Student: How does a binder grip a site made largely of loops, where charged side chains sit among tyrosine rings and exposed backbone? The target here is a DUF4325 domain-containing protein from Pseudomonadota, and the binder is a helical minibinder.

The target sequence is: MAVQKVLNIAKDFSRYPAGRVVTDGPYSGQGFREEFLVPAMEAGEKFTIDLDGTRGYGSSFLEEAFGGLVREGYSSEKILSLLTFQTNDESLIIEIREYIKDA

The starting binder is: SKEEFAEELEELLKEAKEDMGEAMDMLDELADEVDEDEVEEAMEALMELAEKKGSKEAPELIRKWKKDNKFFNKDAFFLFAFFVLYKLAKQ

Here is the predicted structure of the unmutated complex.
């Protein structure tokens, strides 16, 4: 049985995910969406996103990364069918899912 | 102390202008040395650095960032410090 791919933000992107758009810094929500999430959506690959190990997340980062997928044209149902989340802070999962559903 | 944080933050800014990845590693090292009860002192040093460098943007970013976060702790400070140092390095 194949193991679902894991994207560890702290390891694969940055320990300092900060800012909304690419002019805010090198590790913005837009940057994360464009580098990792859009390719995953286009490939149709299932990913577990591990949120632990960073300094934390601002709401602007999360909304742009995940709510931004809906604005890119991917349905909330498709996004949630492909992405699952792993973290010790369940409030992050709730917040992310709300951004995906409400975008 | 605030003076020690100011010195460390000046070095971090110098590095951020040259290599943001190395600056990030230096931030991690500083974070290992800073206790939760020192975070307010470190924030004061960061604000003074931003004012010293003539940034009007950094104080606005501090206010905006505080609105985005539910509570202020060591991790939140260092995430914010990274953001401020980036902005100062690019001005």
């Amino acid at each position: 049985m194949a193991v679902q791919k894991v994207l560890n933000i702290a390891k694969d992107f940055s320990r300092y995910p900060a800012g909304r758009v690419v002019t805010d810094g090198p590790y913005s929500g837009q940057g994360f969406r464009e580098e990792f999430l859009v390719p995953a959506m286009e490939a149709g690959e299932k990913f577990t996103i591990d949120l632990d190990g960073t300094r934390g997340y601002g709401s602007s980062f999360l909304e742009e990364a995940f709510g931004g997928l809906v604005r890119e044209g991917y349905s909330s149902e498709k996004i949630l069918s492909l992405l699952t989340f792993q973290t010790n802070d369940e409030s992050l999962i709730i917040e992310i899912r709300e951004y995906i559903k409400d975008a | 102390s605030k003076e020690e944080f100011a010195e460390e933050l000046e070095e971090l800014l110098k590095e951020a202008k040259e290599d943001m990845g190395e600056a990030m590693d230096m931030l991690d090292e500083l974070a290992d040395e800073v206790d939760e009860d020192e975070v307010e002192e470190a924030m004061e040093a960061l604000m003074e650095l931003a004012e010293k460098k003539g940034s009007k943007e950094a104080p606005e970013l501090i206010r905006k960032w505080k609105k985005d976060n539910k509570f202020f702790n060591k991790d939140a400070f260092f995430l914010f410090a990274f953001f401020v140092l980036y902005k100062l390095a690019k001005q």

Tutor: At the start, binder helix 2 lies against target R15 and Y16, while helix 5 runs from target R55 past Y16 to the stretch from T23 to Y27. The structures and binding outcomes here are all computer predictions, not measurements. Every replacement is in the binder, and each variant is compared with the parent sequence, the best design so far.

Student: Good or bad for binding: D28A with D68Q?

Tutor: Very bad, the prediction says. D28 on helix 2 forms salt bridges with target R15 and R55 and a hydrogen bond with Y16, while D68 on helix 4 bonds to target S60. The variant has no reliably placed complex. Losing a carboxylate between two arginines is a plausible cause, though D68Q may contribute.

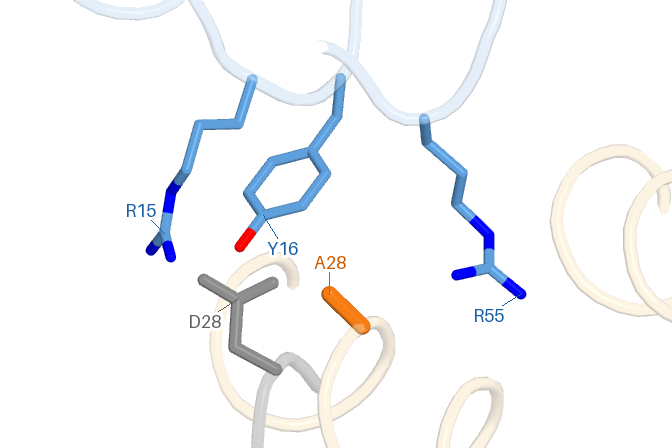
D28A beside target R15, Y16 and R55, with the old side chain gray, the new one orange and target residues blue. These views use one predicted model apiece and draw its polar contacts as dashes; the text goes by what most predictions agree on, which may be fewer bonds.

Student: Does G21K with Y86W raise, lower or preserve binding?

Tutor: It roughly preserves predicted binding, so the parent sequence stays. On helix 2, K21 only grazes target Y27, where glycine has no lasting contact. On helix 5, tryptophan covers target D24, G25 and P26 just as tyrosine does, and binder K87 loses its hydrogen bond to the target T23 backbone.

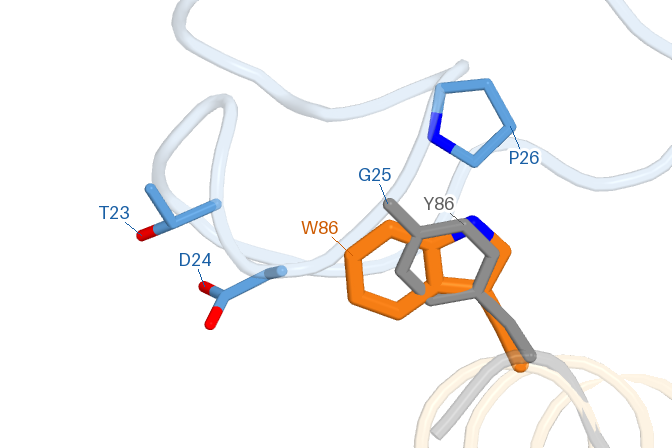
Y86W with target T23, D24, G25 and P26.

Student: Say M24E and E36D go in. Gain, loss or no real change?

Tutor: A predicted loss. Binder M24 rests on target Y16; glutamate keeps that contact and adds a salt bridge to target R15 and a hydrogen bond to Y27. Binder position 36, on helix 3, makes no steady contact either way. The contacts don't explain this result.

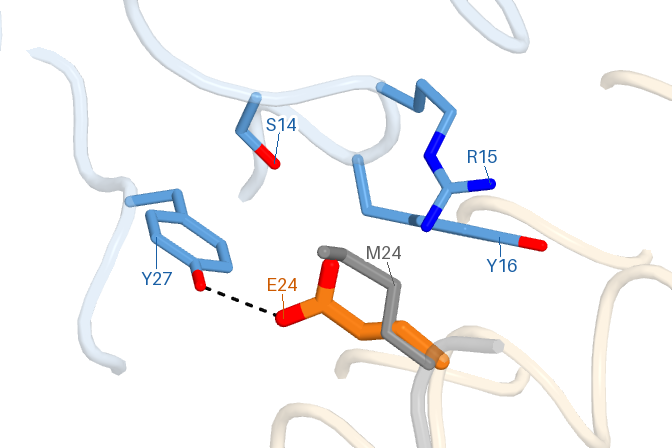
M24E with target S14, R15, Y16 and Y27.

Student: What's the verdict on D25G with L79N?

Tutor: Unfavorable: weaker modelled binding. L79 on helix 5 nestles against target Y16, P17, A18 and R55. Asparagine bonds to the P17 backbone but keeps only the R55 packing. Glycine at binder position 25 gives up a salt bridge to target R15 and may loosen helix 2. Either replacement could account for the decline.

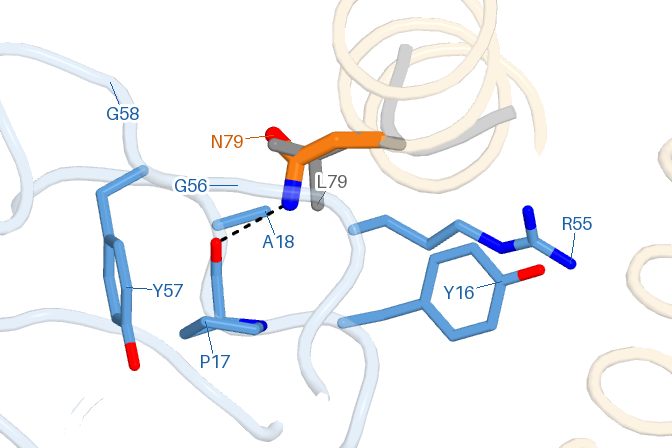
L79N with target Y16, P17, A18 and R55 through G58.

Student: Is the variant with F83L and Y86W a stronger binder?

Tutor: Yes, it is predicted to be stronger, and it becomes the parent sequence. On helix 5, F83 lies against target D24, whereas leucine meets target A18. W86 retains the packing on target D24 through P26. Nearby, binder F78 gains contact with target R55, and binder L79 with target Y57, so the helix may seat better. Since Y86W also appears in a neutral pair, the leucine or the combination may matter, but neither replacement is isolated.

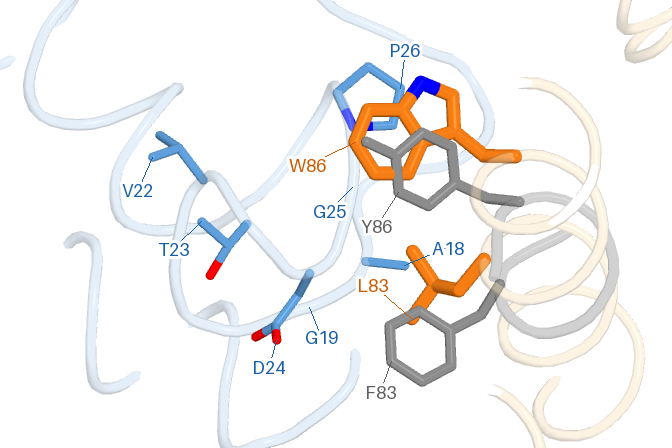
F83L and Y86W with target A18, G19 and V22 through P26.

Student: Is binding better after M24E and L83Q, or not?

Tutor: Not better. It's computed to be worse. In this parent, M24 touches target Y16 and Y27. Glutamate gives up Y27 for polar bonds to target S14 and R15. Binder Q83 still meets target A18 and adds a hydrogen bond to the target D24 backbone. Perhaps the new bonds fail to repay the cost of stripping water from two polar groups.

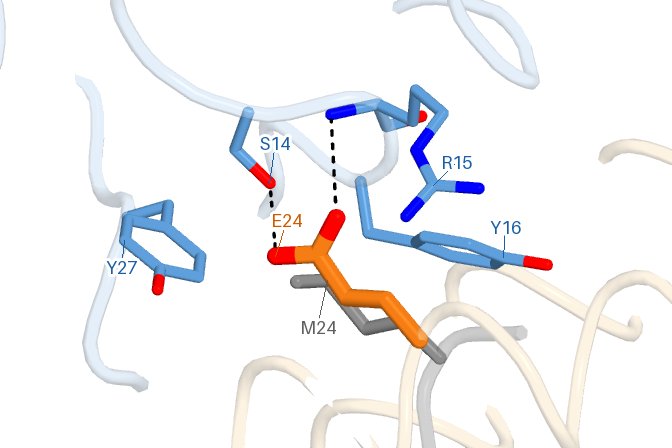
M24E among target S14, R15, Y16 and Y27.

Student: Are D75H and F82R together good or bad for binding?

Tutor: Bad, by a wide predicted margin. On helix 5, D75 pairs with target R55, and F82 fits against the rings of target Y16, P26 and Y27. No dependable bound arrangement emerges for the variant. Removing an acid and putting a positive charge in place of a ring probably both sit poorly with this arginine-bearing, aromatic site.

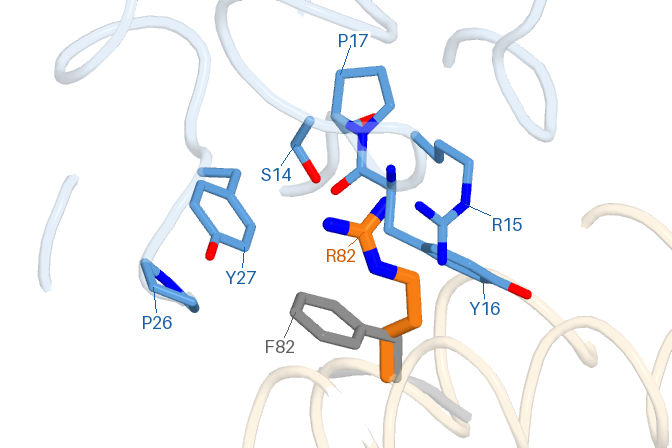
F82R laid onto the parent's pose, with target Y16, P17, P26 and Y27.

Student: Would L27A with F78Y raise, lower or preserve binding?

Tutor: It lowers predicted binding sharply. Binder L27 on helix 2 supports target Y16, and F78 on helix 5 lies against target R55. Alanine removes nonpolar bulk, while tyrosine adds a hydroxyl that needs room and a partner. Either could disturb the fit, but the variant's placement is too uncertain to tell.

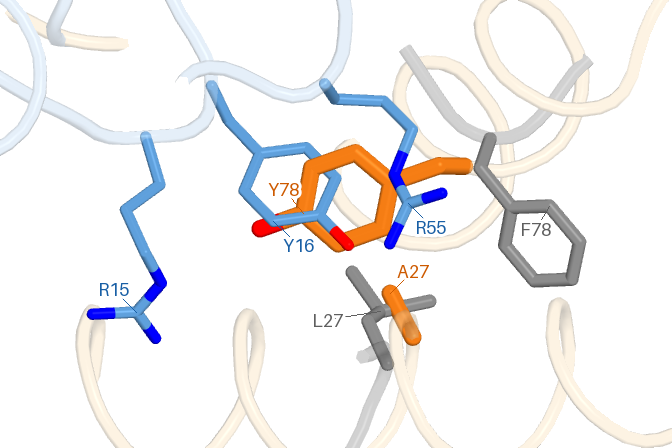
L27A and F78Y laid onto the parent's pose, with target R15, Y16 and R55.

Student: Suppose the binder carries G21E and D28Y. Gain, loss or no real change?

Tutor: A large computed loss. Binder G21 only brushes target R15, but D28 ties together target R15, Y16 and R55. The variant has no convincing bound structure. A bulky, neutral tyrosine cannot reproduce those salt bridges, which seems the likelier problem, although the glutamate's effect is not separated.

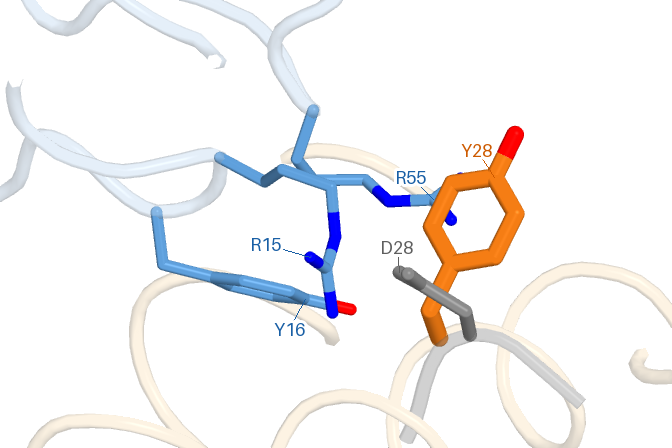
D28Y overlaid on the parent's pose, with target R15, Y16 and R55.

Student: What's the binding verdict on A31M alone?

Tutor: Strongly unfavorable in the prediction. A31 on helix 2 just reaches target R55, and with methionine the binder finds no well-defined position. Space is probably tight here, one turn from binder D28, so a long side chain may crowd the arginine or the binder's own helices.

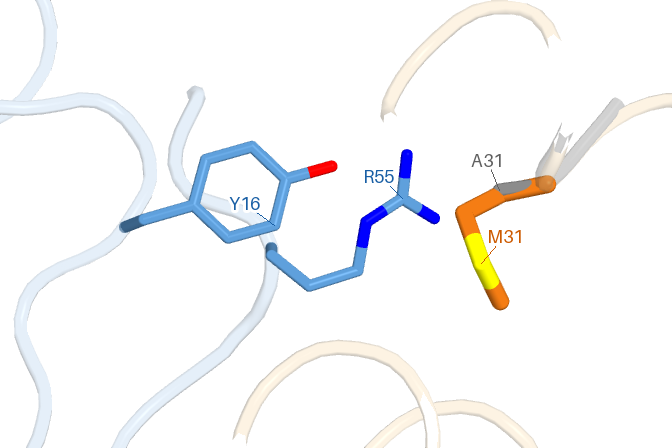
A31M overlaid on the parent's pose, with target Y16 and R55.

Student: Does D28L with F82H make a stronger binder?

Tutor: No, it is expected to be far weaker. Leucine cannot make binder D28's salt bridges or its side-chain hydrogen bond to target Y16. Histidine puts a more polar ring where binder F82 meets target Y16, P26 and Y27. There are no trustworthy new contacts to read, but two supports of Y16 change at once.

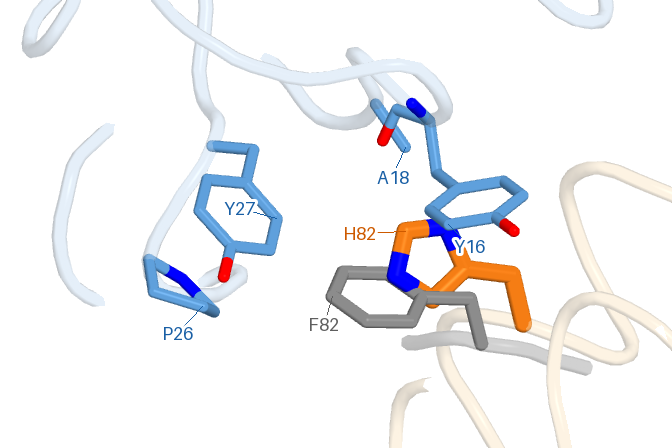
F82H with target Y16, A18, P26 and Y27.

Student: Is binding better after G21K and M24E?

Tutor: Better, yes, as predicted binding goes, and both join the parent sequence. Where glycine only skims target R15, K21 bonds to the target F13 backbone and lies on Y27. Binder E24 keeps methionine's contact with target Y16, hydrogen-bonds to S14 and the R15 backbone, and forms a salt bridge with R15. Binder D28 also gains a backbone hydrogen bond with target Y16. The glutamate makes the same bonds in the losing variant with L83Q, so context matters. Lysine may cover the target Y27 surface that methionine vacates.

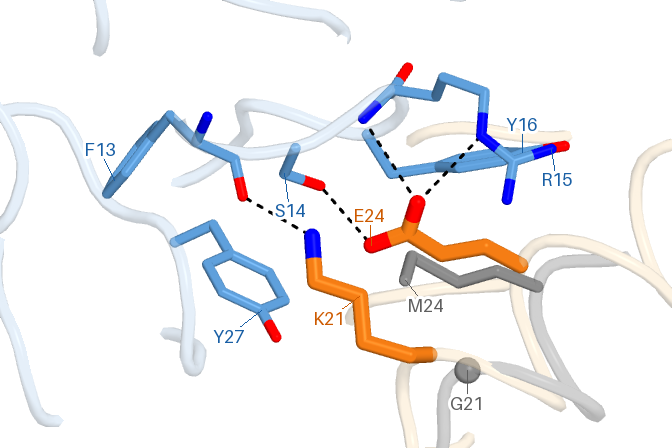
G21K and M24E with target F13, S14, R15, Y16 and Y27.

Student: Good or bad: D28N with D68M?

Tutor: Bad, with a steep drop in modelled binding. Binder N28 hydrogen-bonds to target Y16 and R55, but both salt bridges are gone. In this parent, D68 engages target G58, S59 and S60, and methionine lets go of that loop. Asparagine is nearly aspartate's shape, which suggests that charge matters at position 28, though the lost loop contacts could weigh too.

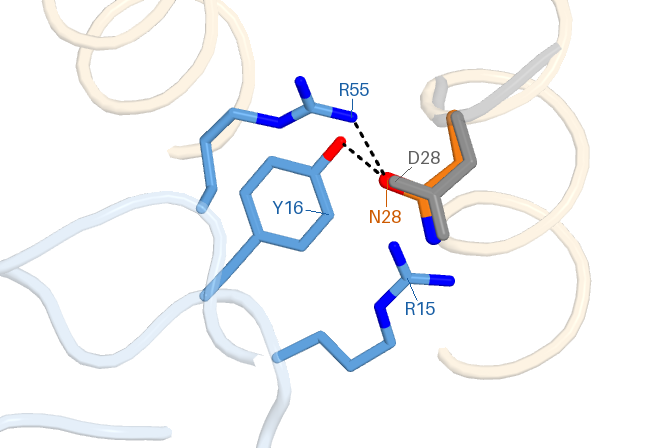
D28N with target R15, Y16 and R55.

Student: Does F82H by itself raise, lower or preserve binding?

Tutor: It lowers predicted binding. Histidine touches target Y16, P26 and Y27, the same partners as phenylalanine. The difference presumably lies in the quality of the packing: a smaller, more polar ring is a poorer match for two tyrosines and a proline.

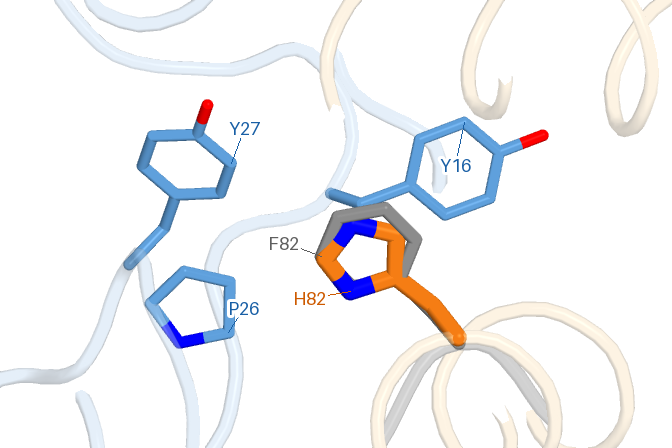
F82H with target Y16, P26 and Y27.

Student: Say E24G and W86T go in. Gain, loss or no real change?

Tutor: A heavy predicted loss. Glycine drops binder E24's bonds to target S14 and R15 and hardly reaches Y16. Binder W86 spans target T23 through P26, whereas threonine only skims part of that stretch. Binder K21 also loses its bond to target F13. Both helices give up contacts, so the blame can't be divided.

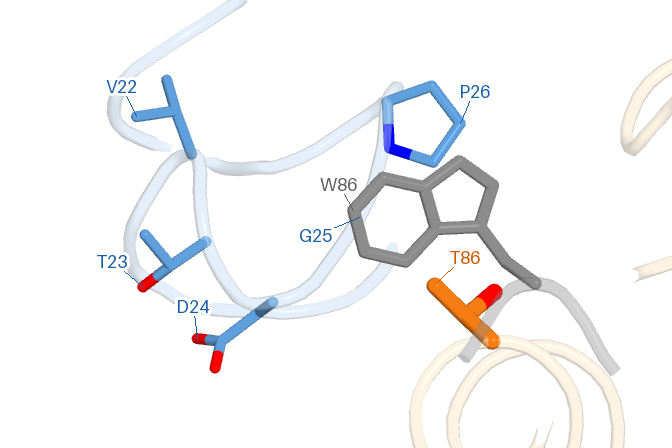
W86T with target V22 through P26.

Student: What's the verdict on E7K?

Tutor: Indifferent: no real change in computed binding, and the parent sequence stays. Neither side chain at this helix 1 position has lasting contact with the target, which probably explains why reversing the charge is tolerated. A backbone bond between binder D68 and target S59 disappears without evident cost.

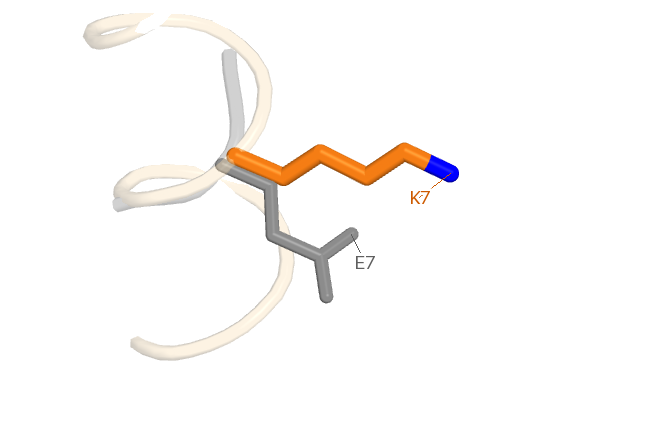
E7K, with no target residue close enough to be drawn.

Student: Is the variant with E24W and D75Q a stronger binder?

Tutor: No, its predicted binding is much weaker. Binder E24 pairs with target R15, and binder D75 with target R55. The variant removes both charges and adds a large ring, and no credible complex results. Depriving each arginine of a partner is a reasonable explanation, as is crowding by tryptophan.

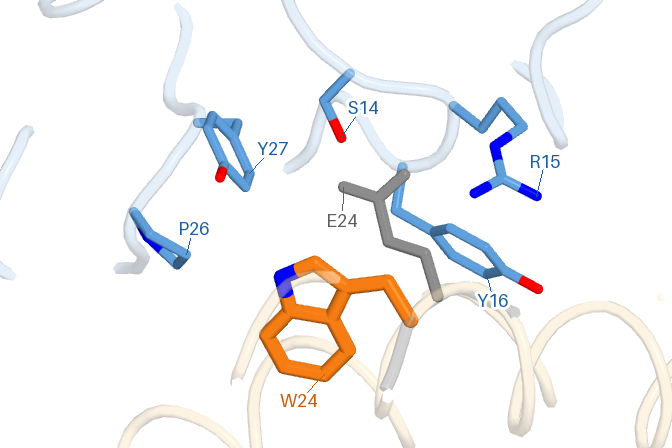
E24W laid onto the parent's pose, with target S14, R15, Y16, P26 and Y27.

Student: Is binding better after L83F and W86S, or not?

Tutor: Not better. It's modelled as far worse. Phenylalanine keeps leucine's contact with target A18 and adds G19 and D24, but serine scarcely meets the stretch that tryptophan covers. Binder F82 also slips off target P26. Both variants with a small residue at position 86 fare badly, hinting that a broad ring matters, though each carries another replacement.

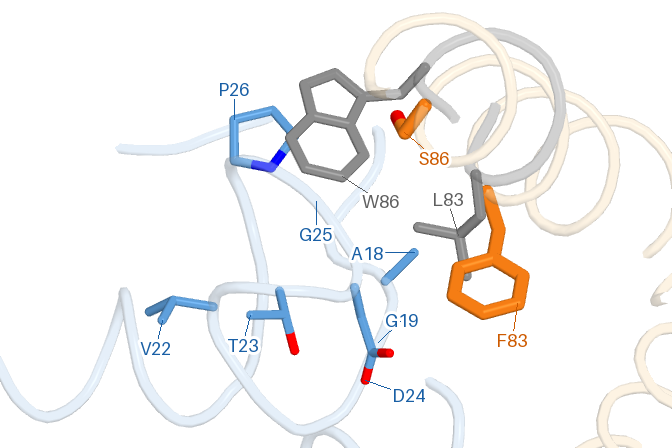
L83F and W86S with target A18, G19 and V22 through P26.

Student: Good or bad for binding: L61M?

Tutor: Good, according to the prediction, and it is carried forward. Neither leucine nor methionine at this helix 4 position makes steady contact with the target. Binder E24 gains packing on target S14, while binder K64 loses a salt bridge to target D24 and binder D68 loses hydrogen bonds to target S59 and S60. Those shifts don't explain the gain; repacking within the binder is one possibility.

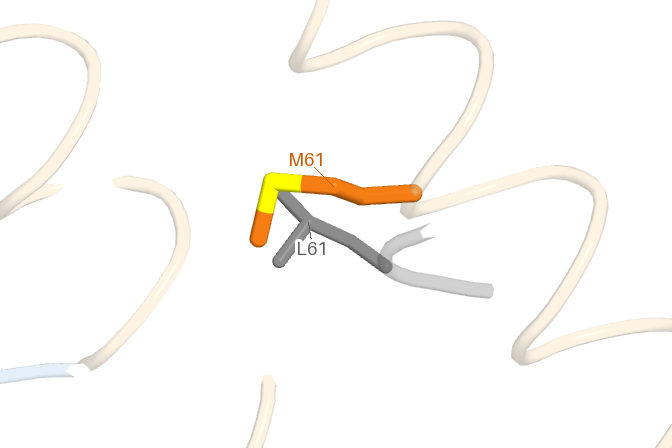
L61M, with no target residue near enough to be drawn.

Student: Which design comes out best overall?

Tutor: The one carrying G21K, M24E, L61M, F83L and Y86W. It has a confidently modelled interface and far better predicted binding than the start.

Its sequence is: SKEEFAEELEELLKEAKEDMKEAEDMLDELADEVDEDEVEEAMEALMELAEKKGSKEAPEMIRKWKKDNKFFNKDAFFLFAFLVLWKLAKQ

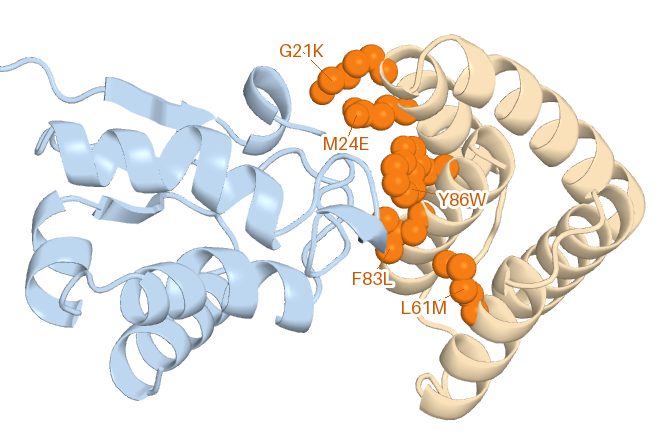
The whole final complex, with the target pale blue, the binder pale orange and side chains that differ from the start as orange spheres.

Student: So what does this target want from a binder?

Tutor: The predictions favor acids facing its arginines: binder E24 and D25 for target R15, binder D75 for target R55, and binder D28 between the two. Every variant that replaces D28 fares far worse, though always with a second replacement. Glutamate at 24 is favored only in the company of binder K21, which reaches target F13 and Y27.

They also favor nonpolar packing around target Y16, supplied by binder L27, L79 and F82, with the most direct evidence for phenylalanine over histidine at 82. Along helix 5, the preferred design sets F78 against target R55, L83 against target A18, and a broad ring, W86, across target T23 through P26. Away from the interface, methionine is preferred to leucine at binder position 61.

The predictions argue against a long side chain at binder position 31 and, from paired replacements, against removing the interface acids, shrinking 27 or 86, or making 79 or 83 polar. Extra hydrogen bonds alone are no assurance of better predicted binding; the favored designs add them while keeping the target's rings covered.